Biochemist: The target is a putative zinc- or iron-chelating domain-containing protein from Marinilabiliaceae, with this sequence: MKEHIKKVTKHVLDNQSAIDSALKMFPSCCKIGCAYCCIQPIEIVNIEELLISEFIRSKMSKENYAKVRLNIANWAEYFNDNYDDTGLMEVVNREFRELIDKDRIACPFLIENKCSIYPVRPLACRAHIMFDSPDLCRMDGLREAPPEVKNLRNFVFTNLTSIRDTTLRYLPVELELPRIFKPHRIRKLS

The starting design is a 65-residue minibinder: MSRADRHILRLVGSMEDLRALKRLLKRYGIPVKNVLNAAKLGPKVFLVEFIDERGETQHVIVKER

Modelled complex:
Amino acid sequence: MKEHIKKVTKHVLDNQSAIDSALKMFPSCCKIGCAYCCIQPIEIVNIEELLISEFIRSKMSKENYAKVRLNIANWAEYFNDNYDDTGLMEVVNREFRELIDKDRIACPFLIENKCSIYPVRPLACRAHIMFDSPDLCRMDGLREAPPEVKNLRNFVFTNLTSIRDTTLRYLPVELELPRIFKPHRIRKLS
Amino acid sequence: MSRADRHILRLVGSMEDLRALKRLLKRYGIPVKNVLNAAKLGPKVFLVEFIDERGETQHVIVKER
């Protein structure tokens, strides 16, 4: 088990590096402090939870940790109250995203309009860039990414989801924080 | 069409892109059969994941000069 996790972690980190290199070829308008796309559920691969948890444990300030912990609890409560327990995560793409946008439910890691885990952003957040203007994101937070970015996103997630014991998750569902909430759909790596 | 060609066709989605990628792979010395994944980043620009001679997974951006 530890050897498999080490291999998958290296694979995820290698993919992060590859996607970061590919992104340098694009005229991105995205930067830290731009948070228009943070009003939506964020899709991650389960191994990314370990990377985020380690960052939280070793790098996050106690002040931000307290805020994130509360935000995660509130987000989990909202999710449990508004999402069908049938386990149809594909259904959450549109209808649930519209609910989150309507109710202005931000990503739990958004603190004072900045991502508190920016150095360890999930691949989904890395691969969700736009080429033109943040104003278009402000006007439509659910707009589609450019085709080249969607290709890159598909490249990474297809590779990662084909590996044994990797699965897609929504933040903050699978974080191993102190037991401050009961996340819906949390699963351990096996 | 080879099995490897069908795999790449599914990844890039068109015969035009398959032909372009195969030309680039030849130029880069990457056997088509060693390609695990690919993504089109622009006209004749692809991110490629492949297995090298040592059996290790590598990433490279292949493009015209």

Where do they meet?

Structural biologist: The structures here are computed, so every effect on binding is a prediction, not a measurement. The binder lays its three strands against a mostly helical site. Binder A39, L47, E49 and H59 gather around target F155, while binder L41, V45 and I61 cover a nonpolar patch of target A22, M25 and F26. Binder N37 also touches F155 and hydrogen-bonds to its backbone and to target N159, and the backbone of binder K40 bonds to target N151.

Biochemist: What happens with E49->P and H59->N in the binder?

Structural biologist: They are predicted to destabilize the complex greatly. E49, on the second strand, hydrogen-bonds to target N159, and H59, on the third, rests against target D14, A18 and F155. The variant has no reliable placement, so its contacts are unknown. Proline lacks a backbone NH and may disrupt the sheet, while asparagine offers less surface than histidine.

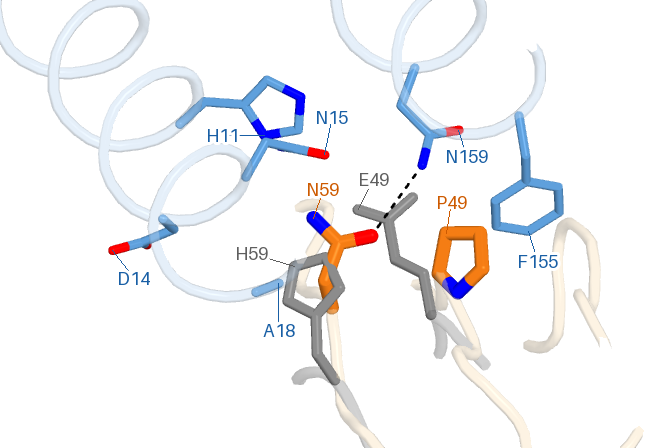
E49->P and H59->N near target D14, A18, F155 and N159, with old side chains gray, new ones orange and target residues blue. Here and below, any dashes link polar atoms that lie close in one sampled model; the text counts only contacts that most of the models share.

Biochemist: And N37->R with A39->W, on the first strand?

Structural biologist: Binding is predicted to weaken sharply, and no convincing arrangement emerges. Arginine is probably too long to reproduce the hydrogen bonds of N37. Tryptophan may not fit where the methyl group of A39 meets target N151 and F155.

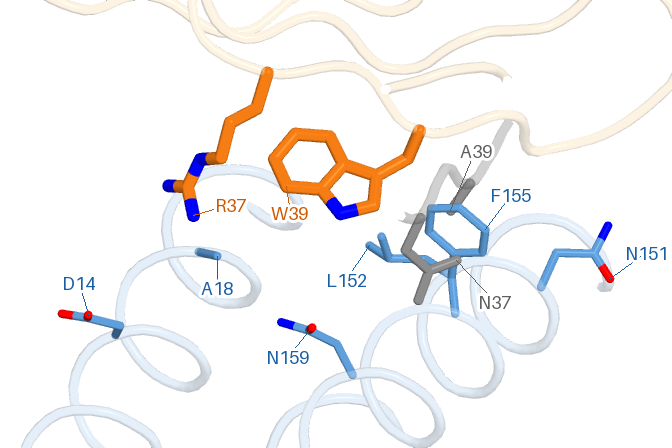
N37->R and A39->W beside target N151, F155 and N159.

Biochemist: How about L41->P with E49->A?

Structural biologist: This step is predicted to destabilize the complex severely. L41 normally touches target A22 and F26, and proline could both shrink that contact and distort the first strand. Alanine cannot make the side-chain hydrogen bond to target N159. With the variant's position uncertain, either could be responsible.

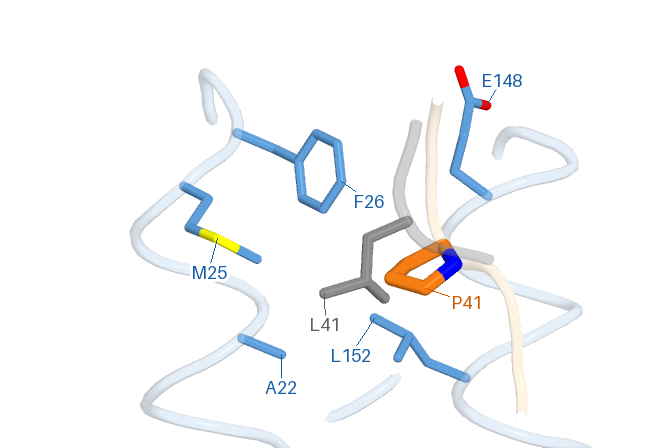
L41->P with target A22, M25 and F26.

Biochemist: What do N37->H and K63->V do?

Structural biologist: They are predicted to weaken binding greatly, leaving no dependable model of the interface. K63, on the third strand, only grazes target M25, so I suspect position 37 more. Histidine can hydrogen-bond, but its ring may not match the geometry asparagine finds at target F155 and N159.

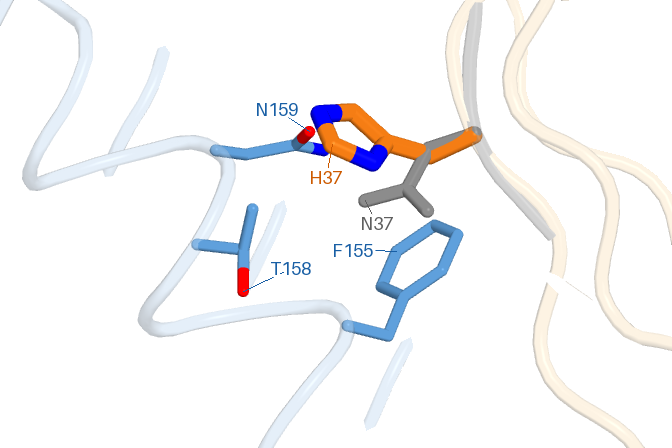
N37->H overlaid on the earlier design's pose, near target F155, T158 and N159.

Biochemist: What about I61->L and K63->M, both on the third strand?

Structural biologist: The pair is predicted to weaken binding, though less drastically. I61 contacts target A22 and M25, whereas leucine keeps only M25. The new methionine also settles against M25, but binder L41 loses its contact with A22. Extra packing on M25 apparently does not make up for uncovering A22.

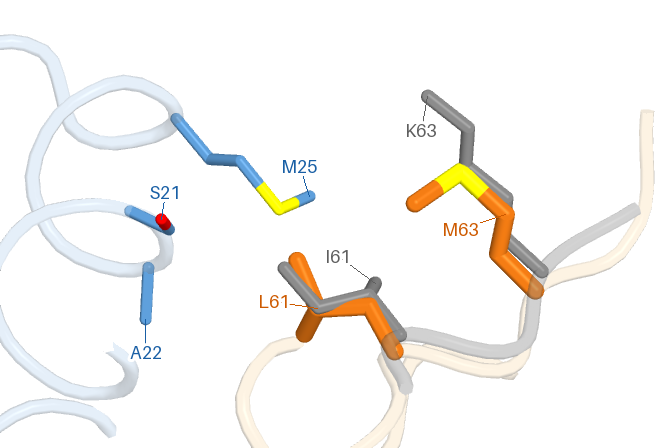
I61->L and K63->M beside target S21, A22 and M25.

Biochemist: And L41->K together with I61->Q?

Structural biologist: That is predicted to destabilize the complex heavily. Both original side chains cover the nonpolar patch around target A22. The replacements cannot be placed with confidence, but burying a charge and an amide there would probably cost favorable interactions with water.

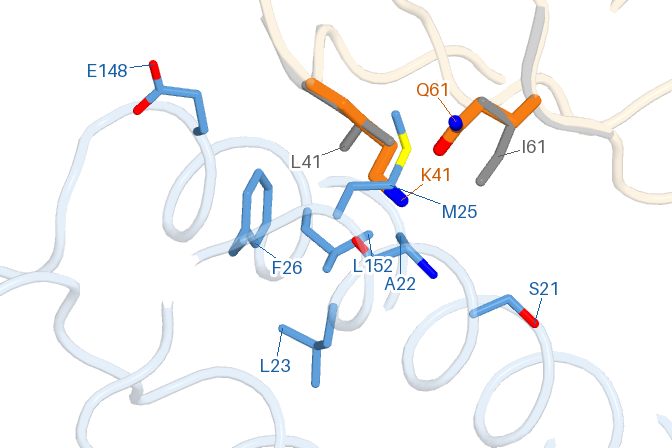
L41->K and I61->Q superimposed on the earlier pose, with target A22, M25 and F26.

Biochemist: What if those positions take L41->H and I61->A?

Structural biologist: Again, binding is predicted to weaken greatly, with no clear docking arrangement. Histidine is more polar than the leucine facing target F26, and alanine probably falls short of target A22 and M25. The patch seems to need reach as well as nonpolar character.

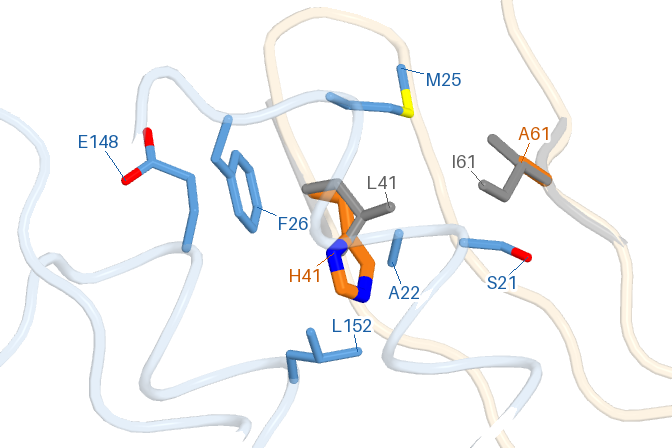
L41->H and I61->A laid over the earlier pose, near target A22, M25 and F26.

Biochemist: How does A39->D with E49->P fare?

Structural biologist: It is predicted to destabilize the complex severely. Both original residues touch target F155, and the new contacts are unresolved. Aspartate could press a charge against that aromatic ring, while proline removes the group that bonds to target N159 and may bend the strand.

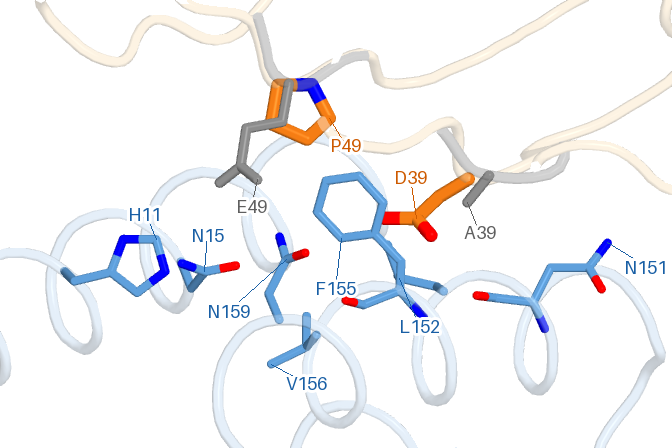
A39->D and E49->P on the earlier design's pose, beside target N151, F155 and N159.

Biochemist: What comes of N37->G and L47->K?

Structural biologist: They are predicted to weaken binding a great deal. Glycine has no side chain to bond with target F155 or N159, and lysine brings a charge to where second-strand L47 meets F155. Both explanations are inferences, since the binder finds no settled position.

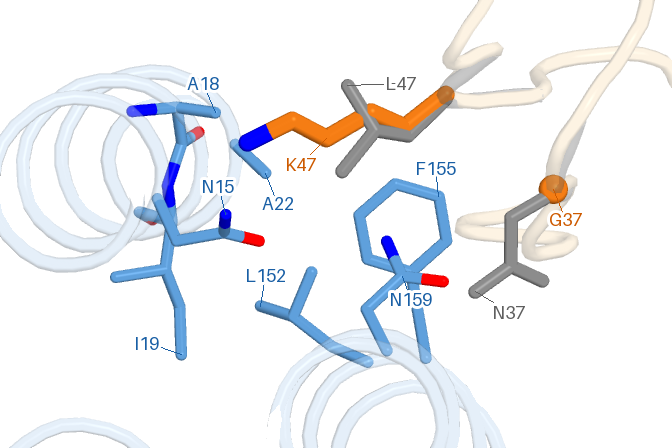
N37->G and L47->K overlaid on the earlier pose, with target A18, L152, F155 and N159.

Biochemist: And L47->A with I61->N?

Structural biologist: This step is predicted to destabilize the complex greatly, and its geometry is uncertain. Alanine may leave a hollow beside target F155, while asparagine puts a polar group where isoleucine covers target A22 and M25. Both nonpolar regions could suffer at once.

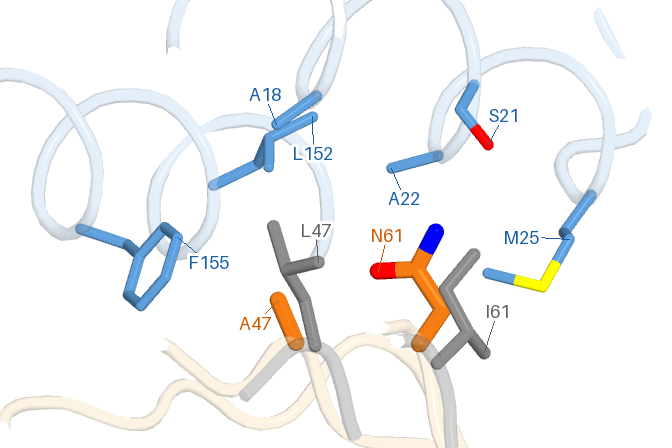
L47->A and I61->N near target A18, A22, M25 and F155.

Biochemist: What about N37->D and L47->M?

Structural biologist: Binding is predicted to weaken sharply, although sizes hardly change. Aspartate lacks the amide NH2 with which asparagine presumably donates to the backbone of target F155. Methionine is more flexible than leucine and may fit that residue's ring less well. No trustworthy pose distinguishes these possibilities, and the starting sequence remains the best design so far.

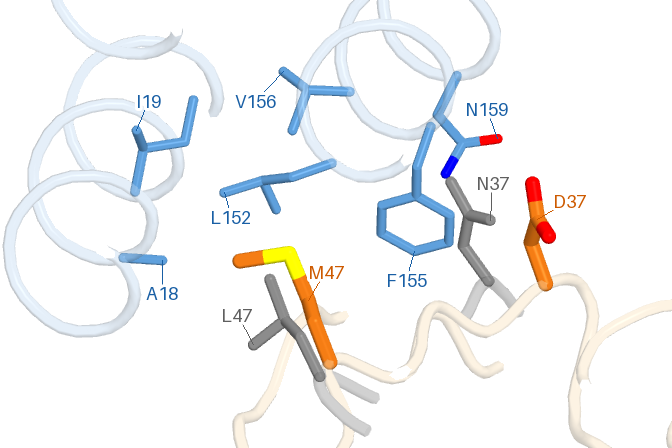
N37->D and L47->M with target A18, F155 and N159.

Biochemist: What happens with P31->R and L36->N?

Structural biologist: They are predicted to stabilize the complex, and both carry forward into the best design so far. Position 31 is in a loop and position 36 on the first strand, and neither touches the target consistently before or after. Their contacts do not explain the gain; an effect on the binder's own fold is possible.

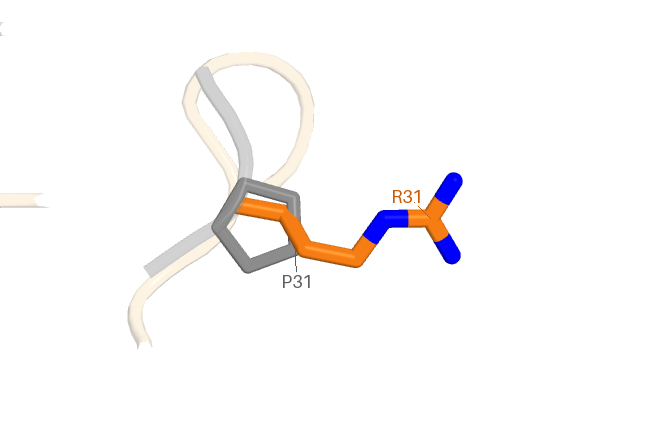
P31->R, with no target residue near enough to draw.

Biochemist: On that background, what do L41->A and L47->I do?

Structural biologist: They are predicted to weaken binding greatly, leaving the placement unreliable. Alanine probably cannot span target A22 and F26 as L41 does. L47 now contacts target A18 as well as F155, and isoleucine, which branches closer to the backbone, may fill that space differently.

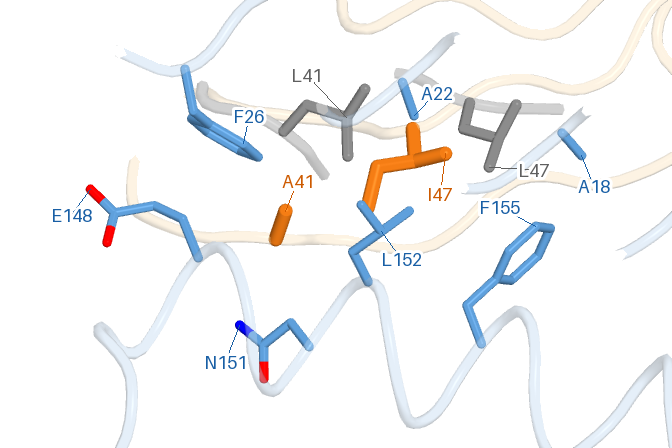
L41->A and L47->I beside target A18, A22, F26 and F155.

Biochemist: And the binder substitutions L18->F and E53->D?

Structural biologist: Predicted binding is essentially unchanged, so neither is kept. Position 18 lies in the binder's second helix and position 53 in a loop. Neither old nor new side chains make lasting contact with the target, which fits the neutral result.

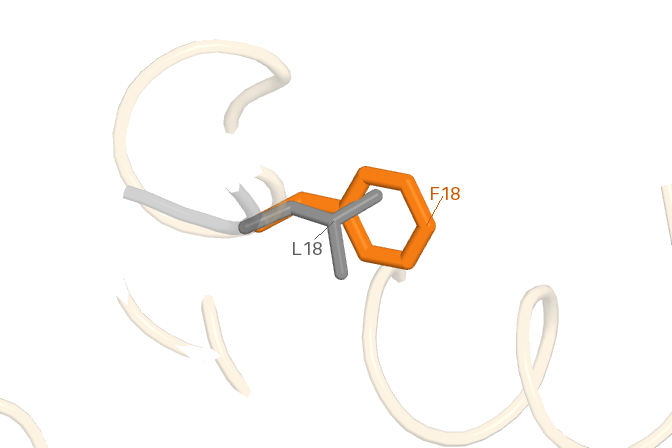
Binder L18->F, with no target residue close enough to show.

Biochemist: How about E49->M and F50->Y, on the second strand?

Structural biologist: This pair is predicted to strengthen binding, and both join the best design so far. Methionine gives up glutamate's hydrogen bond to target N159 and instead lies against both N159 and F155. Elsewhere, binder H59 gains a hydrogen bond to target N15, and binder V45 and I61 recover the contacts with target M25 seen at the start. An uncharged side chain plausibly suits the F155 ring better. Position 50 has no consistent target contact either way, but tyrosine could contribute indirectly.

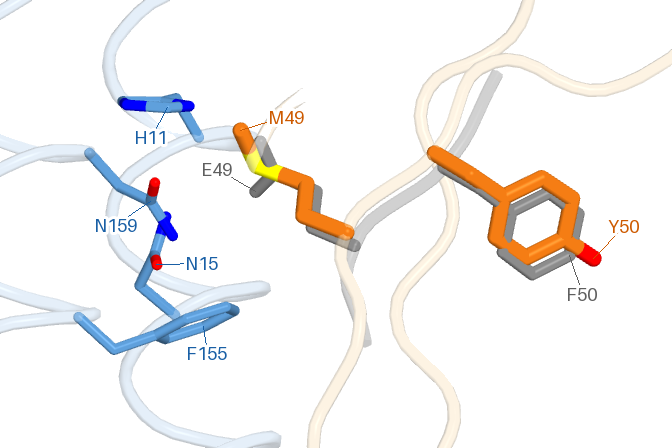
E49->M and F50->Y with target H11, N15, F155 and N159.

Biochemist: What follows from K40->E with L41->F?

Structural biologist: They are predicted to destabilize the complex greatly. Phenylalanine reaches target M25 and L152 in addition to A22 and F26, but position 40 loses its backbone hydrogen bond and only brushes target N151. Binder A39 also leaves N151, and binder N37 loses its bond to the F155 backbone while gaining packing against N159. Binder M49 shifts from N159 toward target N15 and A18. The larger ring may push the strand out of alignment, though the charge reversal could matter too.

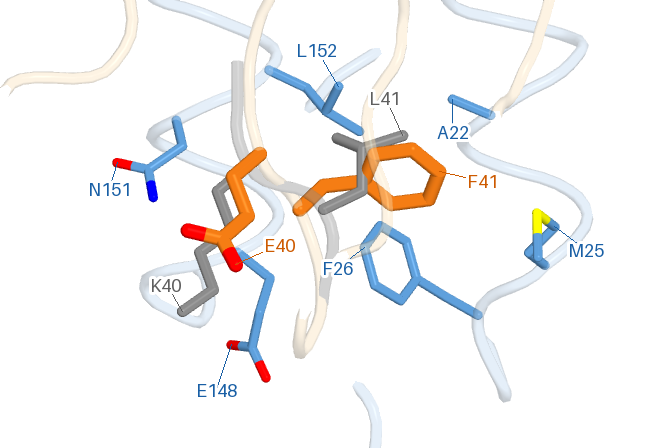
K40->E and L41->F near target A22, M25, F26, N151 and L152.

Biochemist: Which design is best overall?

Structural biologist: The one carrying P31->R, L36->N, E49->M and F50->Y. Together they are predicted to strengthen binding greatly over the start, with a confidently modeled interface. Its sequence is: MSRADRHILRLVGSMEDLRALKRLLKRYGIRVKNVNNAAKLGPKVFLVMYIDERGETQHVIVKER

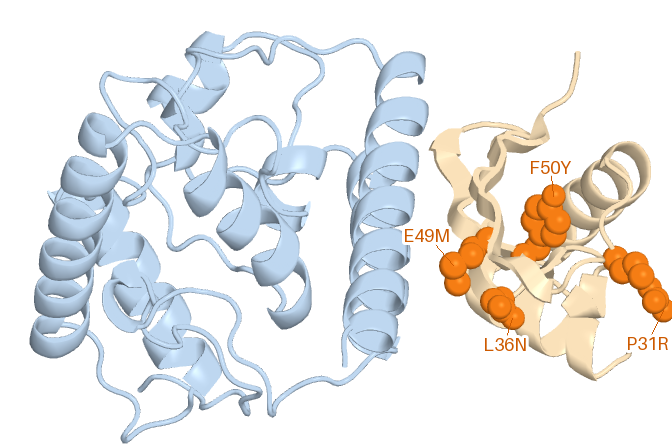
The final complex, with the target pale blue, the binder pale orange and side chains that differ from the start as orange spheres.

Biochemist: So what does this target want from a binder?

Structural biologist: The predictions favor a sheet with closely fitted nonpolar side chains, bordered by hydrogen bonds. Around target F155, that means a small alanine at binder position 39, leucine at 47 and methionine at 49. Over target A22, M25 and F26, it means the branched aliphatic side chains of binder L41, V45 and I61. The polar links run from binder N37 to the target's F155 backbone and N159, from the binder's K40 backbone to target N151, and from binder H59 to target N15.

Because the substitutions come in pairs, each position's preference is an inference. Still, the predictions disfavor proline in the contacting strands, charged or polar groups on the nonpolar patches, shortened side chains at 41, 47 or 61, extra bulk at 39 or 41, and replacing N37. Even swaps of similar size deserve caution, since shape appears to matter here alongside chemistry.